Researcher: The target is a SinR family protein from the Rhizobium/Agrobacterium group: MAVFLVMLECEKVESYNRARKRIQPLVNCKLSGTTWLVEFDGDASELQQHLQEIILQNDSLFIAALNHDWASINMHLARRWLTEKRPTGPV

The starting design is a nanobody: QVQLQESGGGLVQAGGSLRLSCAASGNTRLIFEVGWYRQAPGKEREFVAGIIRDRTDYADSVKGRFTISRDNAKNTVYLQMNSLKPEDTAVYYCAALTEYSNDLYWGQGTQVTVSS

Predicted starting complex, target first:
Amino acid sequence: MAVFLVMLECEKVESYNRARKRIQPLVNCKLSGTTWLVEFDGDASELQQHLQEIILQNDSLFIAALNHDWASINMHLARRWLTEKRPTGPV
Amino acid sequence: QVQLQESGGGLVQAGGSLRLSCAASGNTRLIFEVGWYRQAPGKEREFVAGIIRDRTDYADSVKGRFTISRDNAKNTVYLQMNSLKPEDTAVYYCAALTEYSNDLYWGQGTQVTVSS
């Protein structure tokens, strides 16, 4: 299991609705209306494949693996999720 | 927590107009998305119109007939429904999504009935 930052920008509300439904079964922490931390058994490309059926031609998706070198200001839920529920030092 | 209350539903003849209101209370500054969904008898709840940040979006079936707007001073979102058709008959729900939740907050719904 690795942790990924997932950023999604959609034109249509229904695309966001499909994305939330696809992410909801995964261990996740929502950072904003467009951004999640997601735990996934695979690499970034495999996570992209898991999500790509919900993506329309004009939608944008960015996925990056999160390692131990992160920082935050005023993101208390994300910080708690990363430190209390996550393996220290992800791959 | 966000609480939503709809109003403005009713019975109207085809070709008529109605304006629905959705008053929001609670942590309203956290709202990322707010909008309207509807559910006709025996059908799934479907998207009608919404506001994400400062952009509007419409389902194809209502585009050009319905207009969504908001009054931030009143924490209220409106759905102006013009040129109503019998197929617009449904329970209309206001829904909101906060920046930090994957789940929508729902109002209790308001009935719109369009007679021919």

How does it sit?

Modeller: All structures and binding effects here are computed predictions, not laboratory measurements. Numbering runs sequentially along each chain. The binder's CDR2 and framework cover the target's Lys12 and the start of the helix that follows. CDR1 touches target Val13, Arg20, Gly33 and Thr34, while CDR3 lies along the strand bearing target Lys30 and Leu31. This design is our first reference.

Researcher: Does Ser101Asn, in CDR3, strengthen binding?

Modeller: No, predicted binding weakens. Ser101 hydrogen-bonds through its backbone to target Lys30, and the mutant has no reliable pose. Asparagine keeps that backbone, so the contact doesn't explain the loss.

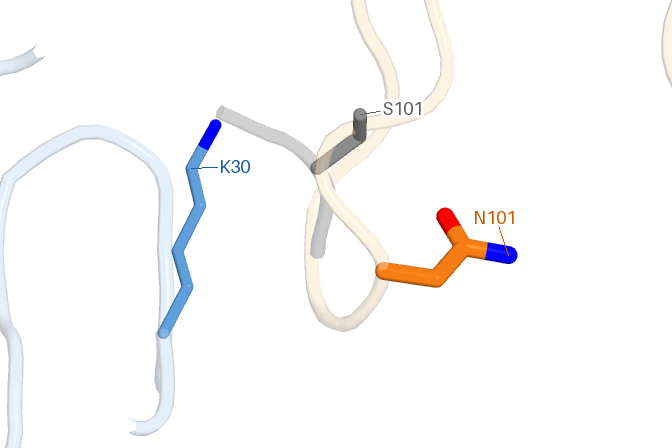
Ser101Asn near target Lys30, with the old side chain gray, the new one orange and target residues blue. Dashes in these pictures mark polar contacts in a single prediction; the description keeps to bonds found in a majority of the models.

Researcher: How is binding affected by Phe32Gln, in CDR1?

Modeller: Negatively, the prediction says. Phe32 rests on target Gly33 and Thr34, and with glutamine the placement becomes uncertain. Glycine leaves a flat surface that probably suits a ring better than a flexible polar chain.

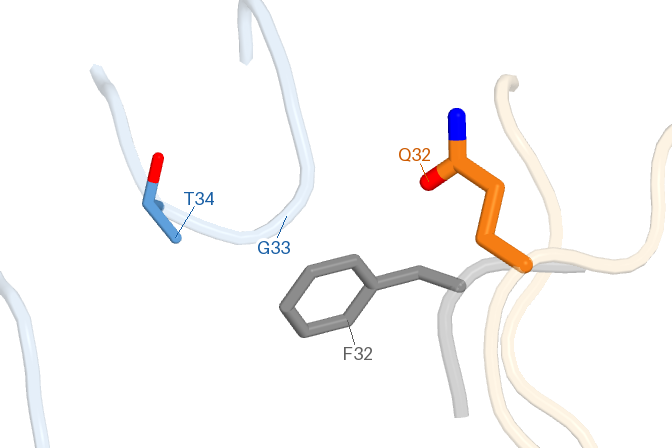
Phe32Gln overlaid on the reference pose, beside target Gly33 and Thr34.

Researcher: Does Asn102Thr, in CDR3, make the binder stick better?

Modeller: No, it makes predicted binding worse. Asn102 hydrogen-bonds to target Asn28 and Trp36, and through its backbone to Arg20. The mutant has no dependable pose, perhaps because threonine's hydroxyl cannot reach as far as an amide.

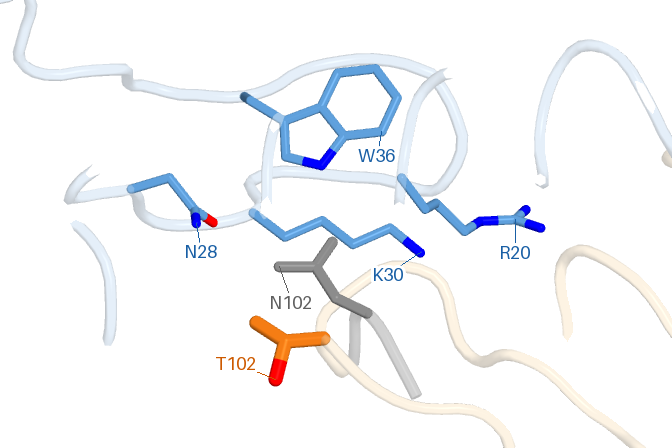
Asn102Thr with target Arg20, Asn28, Lys30 and Trp36.

Researcher: Is the mutant with Arg55Lys and Tyr58Phe in CDR2 and Leu104Val in CDR3 an improvement?

Modeller: No, a predicted step backward, with no settled pose. Arg55 hydrogen-bonds to the backbone of target Cys10 and Glu11, while Tyr58 and Leu104 only graze target Lys12 and Arg20, respectively. Lysine offers fewer bonding directions than arginine, but no single mutation can be blamed.

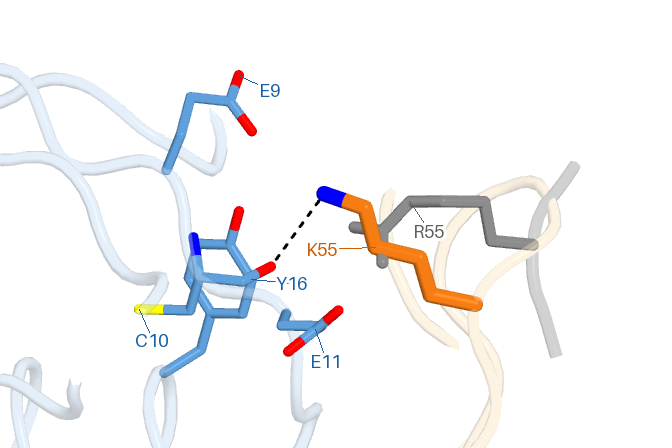
Arg55Lys with target Glu9, Cys10, Glu11 and Tyr16.

Researcher: Do Asp57Leu in CDR2 and Thr98Gln and Ser101Asp in CDR3 bring stronger binding?

Modeller: No, modelled binding weakens, and the pose is unreliable. Asp57 forms a salt bridge with target Lys12 and a hydrogen bond to the Val13 backbone, which leucine's side chain cannot supply. Binder Thr98 and Ser101 meet target Lys30 through their backbones. Losing the aspartate is a plausible but unisolated cause.

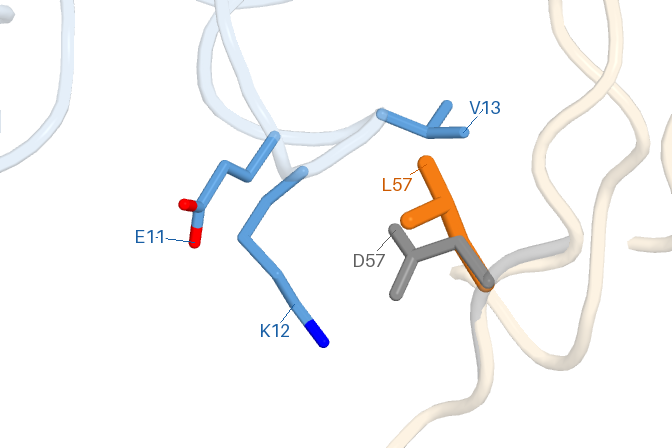
Asp57Leu overlaid on the reference pose, beside target Glu11, Lys12 and Val13.

Researcher: How do Arg55Phe, Glu99Thr and Ser101Lys together affect binding?

Modeller: Negatively in the model, which cannot place the mutant with confidence. Phenylalanine lacks Arg55's hydrogen-bond donors, threonine may disturb the bonds from CDR3's Glu99 to the target Gly33 backbone, and lysine brings positive charge near target Lys30. Any of these could contribute.

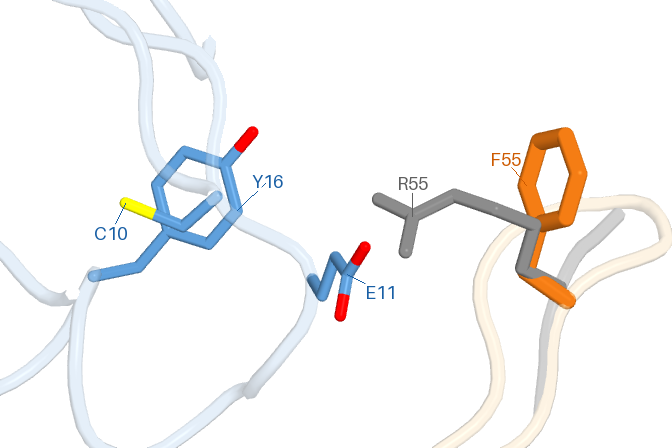
Arg55Phe overlaid on the reference pose, beside target Cys10, Glu11 and Tyr16.

Researcher: Does Asn102Val help it stick?

Modeller: No, binding is expected to worsen, and no trustworthy pose emerges. Valine's side chain cannot hydrogen-bond to target Asn28 or Trp36. Like threonine, it is short and branches near the backbone, which may fit this spot poorly.

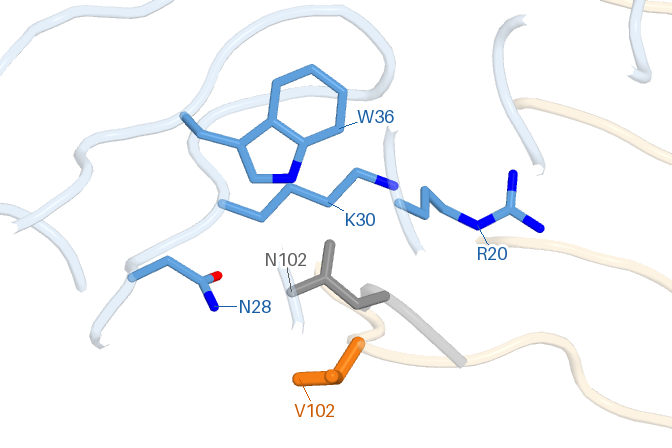
Asn102Val overlaid on the reference pose, beside target Arg20, Asn28, Lys30 and Trp36.

Researcher: Is Val34Ile, in CDR1, an improvement?

Modeller: Yes, a predicted improvement, and it becomes the reference. Neither side chain steadily touches the target, and binder Glu33 loses its salt bridge to target Arg20, so the contacts don't explain the gain. The extra methyl group might improve packing within the nanobody.

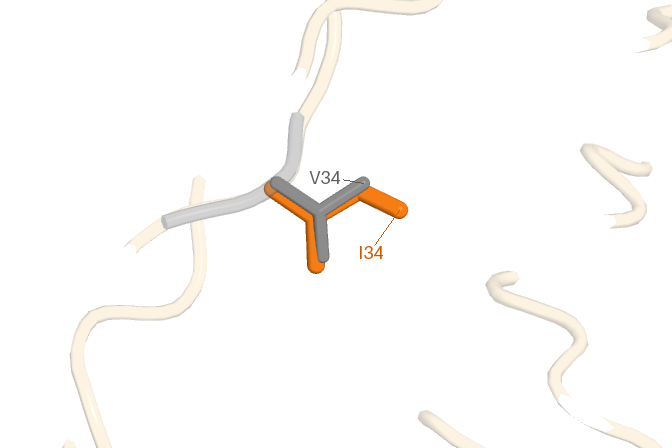
Val34Ile, with no target residue close enough to draw.

Researcher: Does Asn102Gln give stronger binding?

Modeller: Yes, stronger binding is predicted, and this mutation is carried forward too. Glutamine keeps the bonds to target Asn28 and Arg20, gives up Trp36, and adds one from its backbone to target Gln24. The longer amide may let the loop settle against the helix while still reaching the strand.

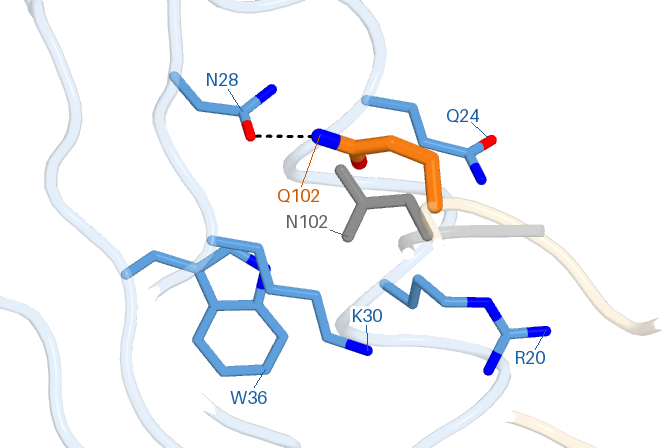
Asn102Gln with target Arg20, Gln24, Asn28, Lys30 and Trp36.

Researcher: What does Tyr100Lys, in CDR3, do to binding?

Modeller: It hurts predicted binding badly. Tyr100 packs against target Leu31, whereas lysine only brushes Lys30, Leu31 and Met75. Binder Glu33 regains its bridge to target Arg20, but Gln102 loses its bond to target Gln24. The leucine probably needs a broad nonpolar partner.

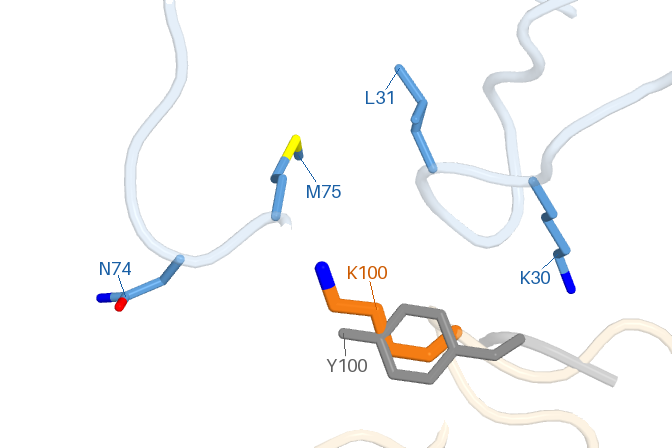
Tyr100Lys with target Lys30, Leu31, Asn74 and Met75.

Researcher: Does Phe32Val make it hold on better?

Modeller: No, it makes modelled binding much worse, leaving the pose in doubt. In the reference, Phe32 covers target Tyr16 as well as Gly33 and Thr34. Valine is hydrophobic but probably too small to span them.

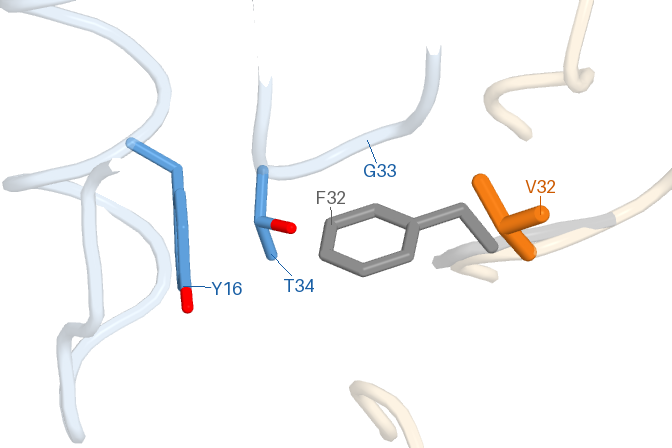
Phe32Val overlaid on the reference pose, beside target Tyr16, Gly33 and Thr34.

Researcher: Is Leu97Tyr, in CDR3, an advance on the reference?

Modeller: No, a large predicted step backward. Tyrosine keeps leucine's packing on target Arg20 and adds packing and a hydrogen bond with Lys30. Binder Glu33's salt bridge returns too, yet Gln102 again loses target Gln24. The bulky ring may displace the loop, outweighing the added contacts.

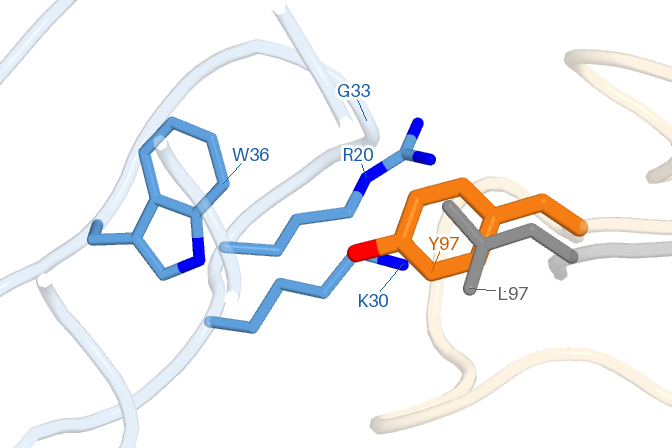
Leu97Tyr with target Arg20, Lys30, Gly33 and Trp36.

Researcher: Do Glu99Gln, Tyr100His and Ser101Asn together strengthen binding?

Modeller: No, computed binding weakens sharply, without a reliable pose. These CDR3 neighbours normally hold target Gly33, Leu31 and Lys30, respectively. Histidine offers less nonpolar surface than tyrosine, and Ser101Asn was unfavorable alone, but their shares can't be separated.

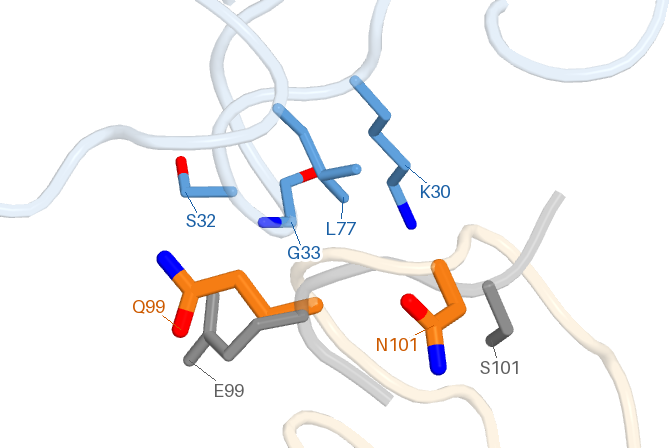
Glu99Gln and Ser101Asn overlaid on the reference pose, beside target Lys30, Ser32, Gly33 and Leu77.

Researcher: How is binding affected by Tyr58Phe alone?

Modeller: It isn't, really, in the prediction, so the reference stays. Tyr58 now has a backbone hydrogen bond to target Lys12, while phenylalanine makes only glancing contact. Neither that bond nor the hydroxyl seems to matter much.

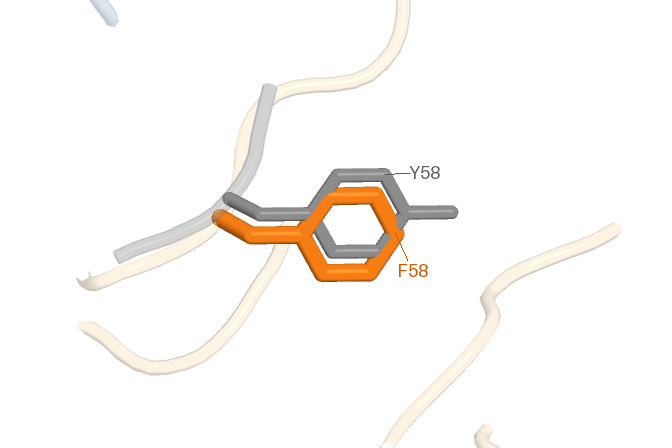
Tyr58Phe, with no target residue near enough to draw.

Researcher: Does Phe32Tyr make it stick better?

Modeller: No, predicted binding is far worse, and the mutant finds no convincing pose. Tyrosine only adds a hydroxyl, so the patch at target Tyr16, Gly33 and Thr34 may lack room or a partner for it. With glutamine and valine also unfavorable, both shape and nonpolar character seem important.

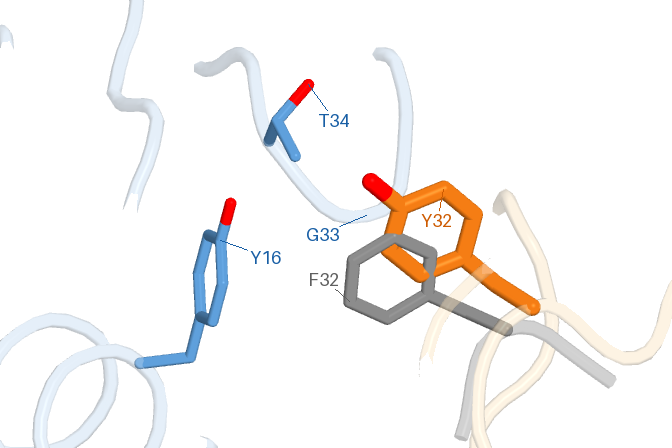
Phe32Tyr with target Tyr16, Gly33 and Thr34.

Researcher: Is Leu104Asp an improvement?

Modeller: No, a big step backward in the model. Leucine lightly touches target Arg20, and aspartate forms a salt bridge with it, so the contacts alone don't explain this. An exposed bridge may not repay the cost of pulling water off both charges, or leucine may help shape CDR3.

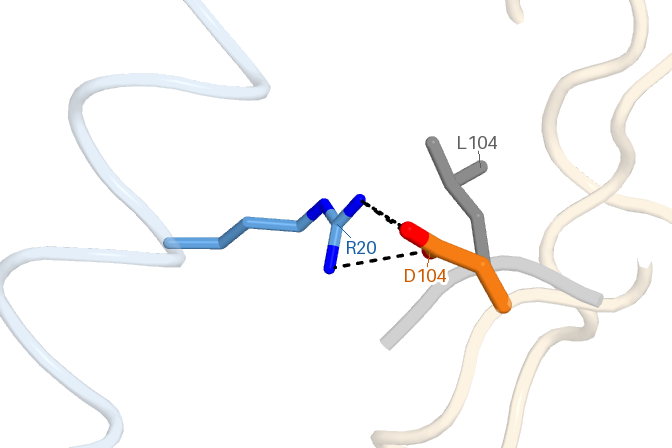
Leu104Asp with target Arg20.

Researcher: Does Glu33Lys, in CDR1, bring stronger binding?

Modeller: No, binding is predicted to weaken greatly, and the placement is uncertain. Glu33 packs on target Val13. Reversing its charge may cause repulsion from target Arg20, its former salt-bridge partner.

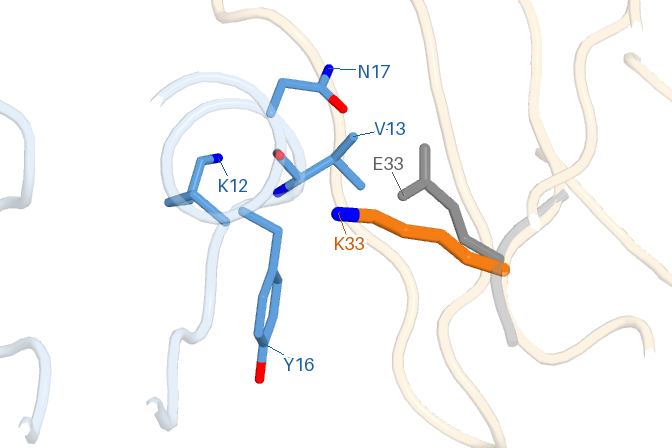
Glu33Lys overlaid on the reference pose, beside target Lys12, Val13, Tyr16 and Asn17.

Researcher: How do Glu33Trp, Thr56Ile and Ser101Asp together affect binding?

Modeller: Positively, by prediction, and all three enter the reference. Trp33 keeps the packing on target Val13, with a larger nonpolar face. CDR2 position 56 makes no steady contact before or after. Asp101 retains the backbone bond to target Lys30, whose charge may suit it.

Elsewhere, binder Tyr37 gains packing and a hydrogen bond with target Glu14, and Ile52 gains packing on target Lys12, while Asp57 stops packing on target Val13. No one mutation can take the credit, though Ser101Asp, earlier part of a weaker mutant, is evidently tolerated here.

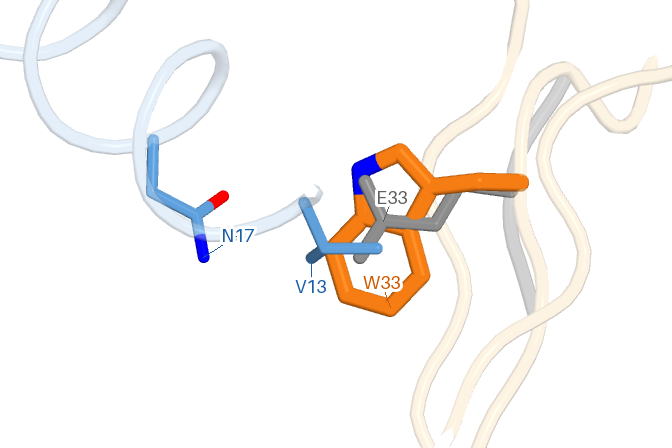
Glu33Trp with target Val13 and Asn17.

Researcher: Does Arg53Trp, in CDR2, help it stick?

Modeller: No, it makes expected binding much worse, with no dependable pose. Arg53 only skims target Ser32 and Thr34, so lost contacts explain little. A rigid indole may crowd this edge of the interface.

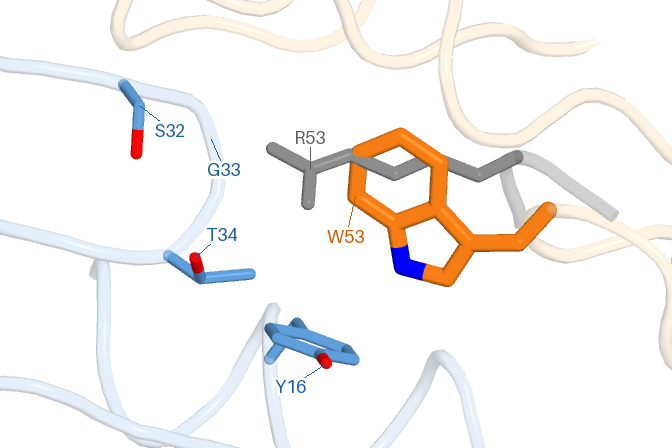
Arg53Trp with target Tyr16, Ser32, Gly33 and Thr34.

Researcher: Which design is best overall?

Modeller: The one carrying Glu33Trp, Val34Ile, Thr56Ile, Ser101Asp and Asn102Gln: QVQLQESGGGLVQAGGSLRLSCAASGNTRLIFWIGWYRQAPGKEREFVAGIIRDRIDYADSVKGRFTISRDNAKNTVYLQMNSLKPEDTAVYYCAALTEYDQDLYWGQGTQVTVSS

Its modelled interface is confident, and its predicted binding is far better than the starting design's.

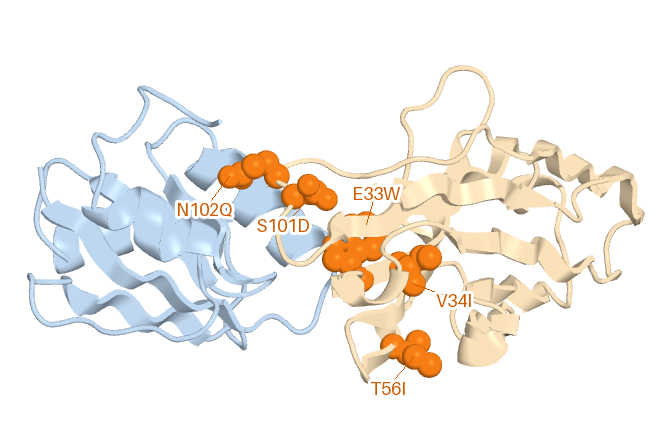
The final complex, target pale blue and binder pale orange, with side chains that differ from the start as orange spheres.

Researcher: What does this target want from a binder?

Modeller: The predictions favor well-fitted nonpolar packing: binder Phe32 over target Tyr16, Gly33 and Thr34, Tyr100 on target Leu31, and leucines at 97 and 104 beside target Arg20. Target Val13 is covered by binder Trp33, Phe47 and Ile52, and isoleucine is favored at binder position 34, away from the contact surface.

Among polar contacts, they favor a long amide at binder position 102, reaching target Asn28 while its backbone meets Arg20 and Gln24. The best design also keeps CDR3's backbone bonds to target Lys30 and Gly33, Tyr37's bonds to target Glu14 and Asn17, and Asp57's bridge to target Lys12, though their individual worth is not isolated.

They disfavor glutamine, valine or even tyrosine at binder position 32, lysine at 33 or 100, asparagine at 101, short branched residues at 102, and bulky rings at 53 or 97. An added hydrogen bond or salt bridge is not enough by itself: Leu97Tyr and Leu104Asp each gain such a contact, yet both are predicted to bind far worse.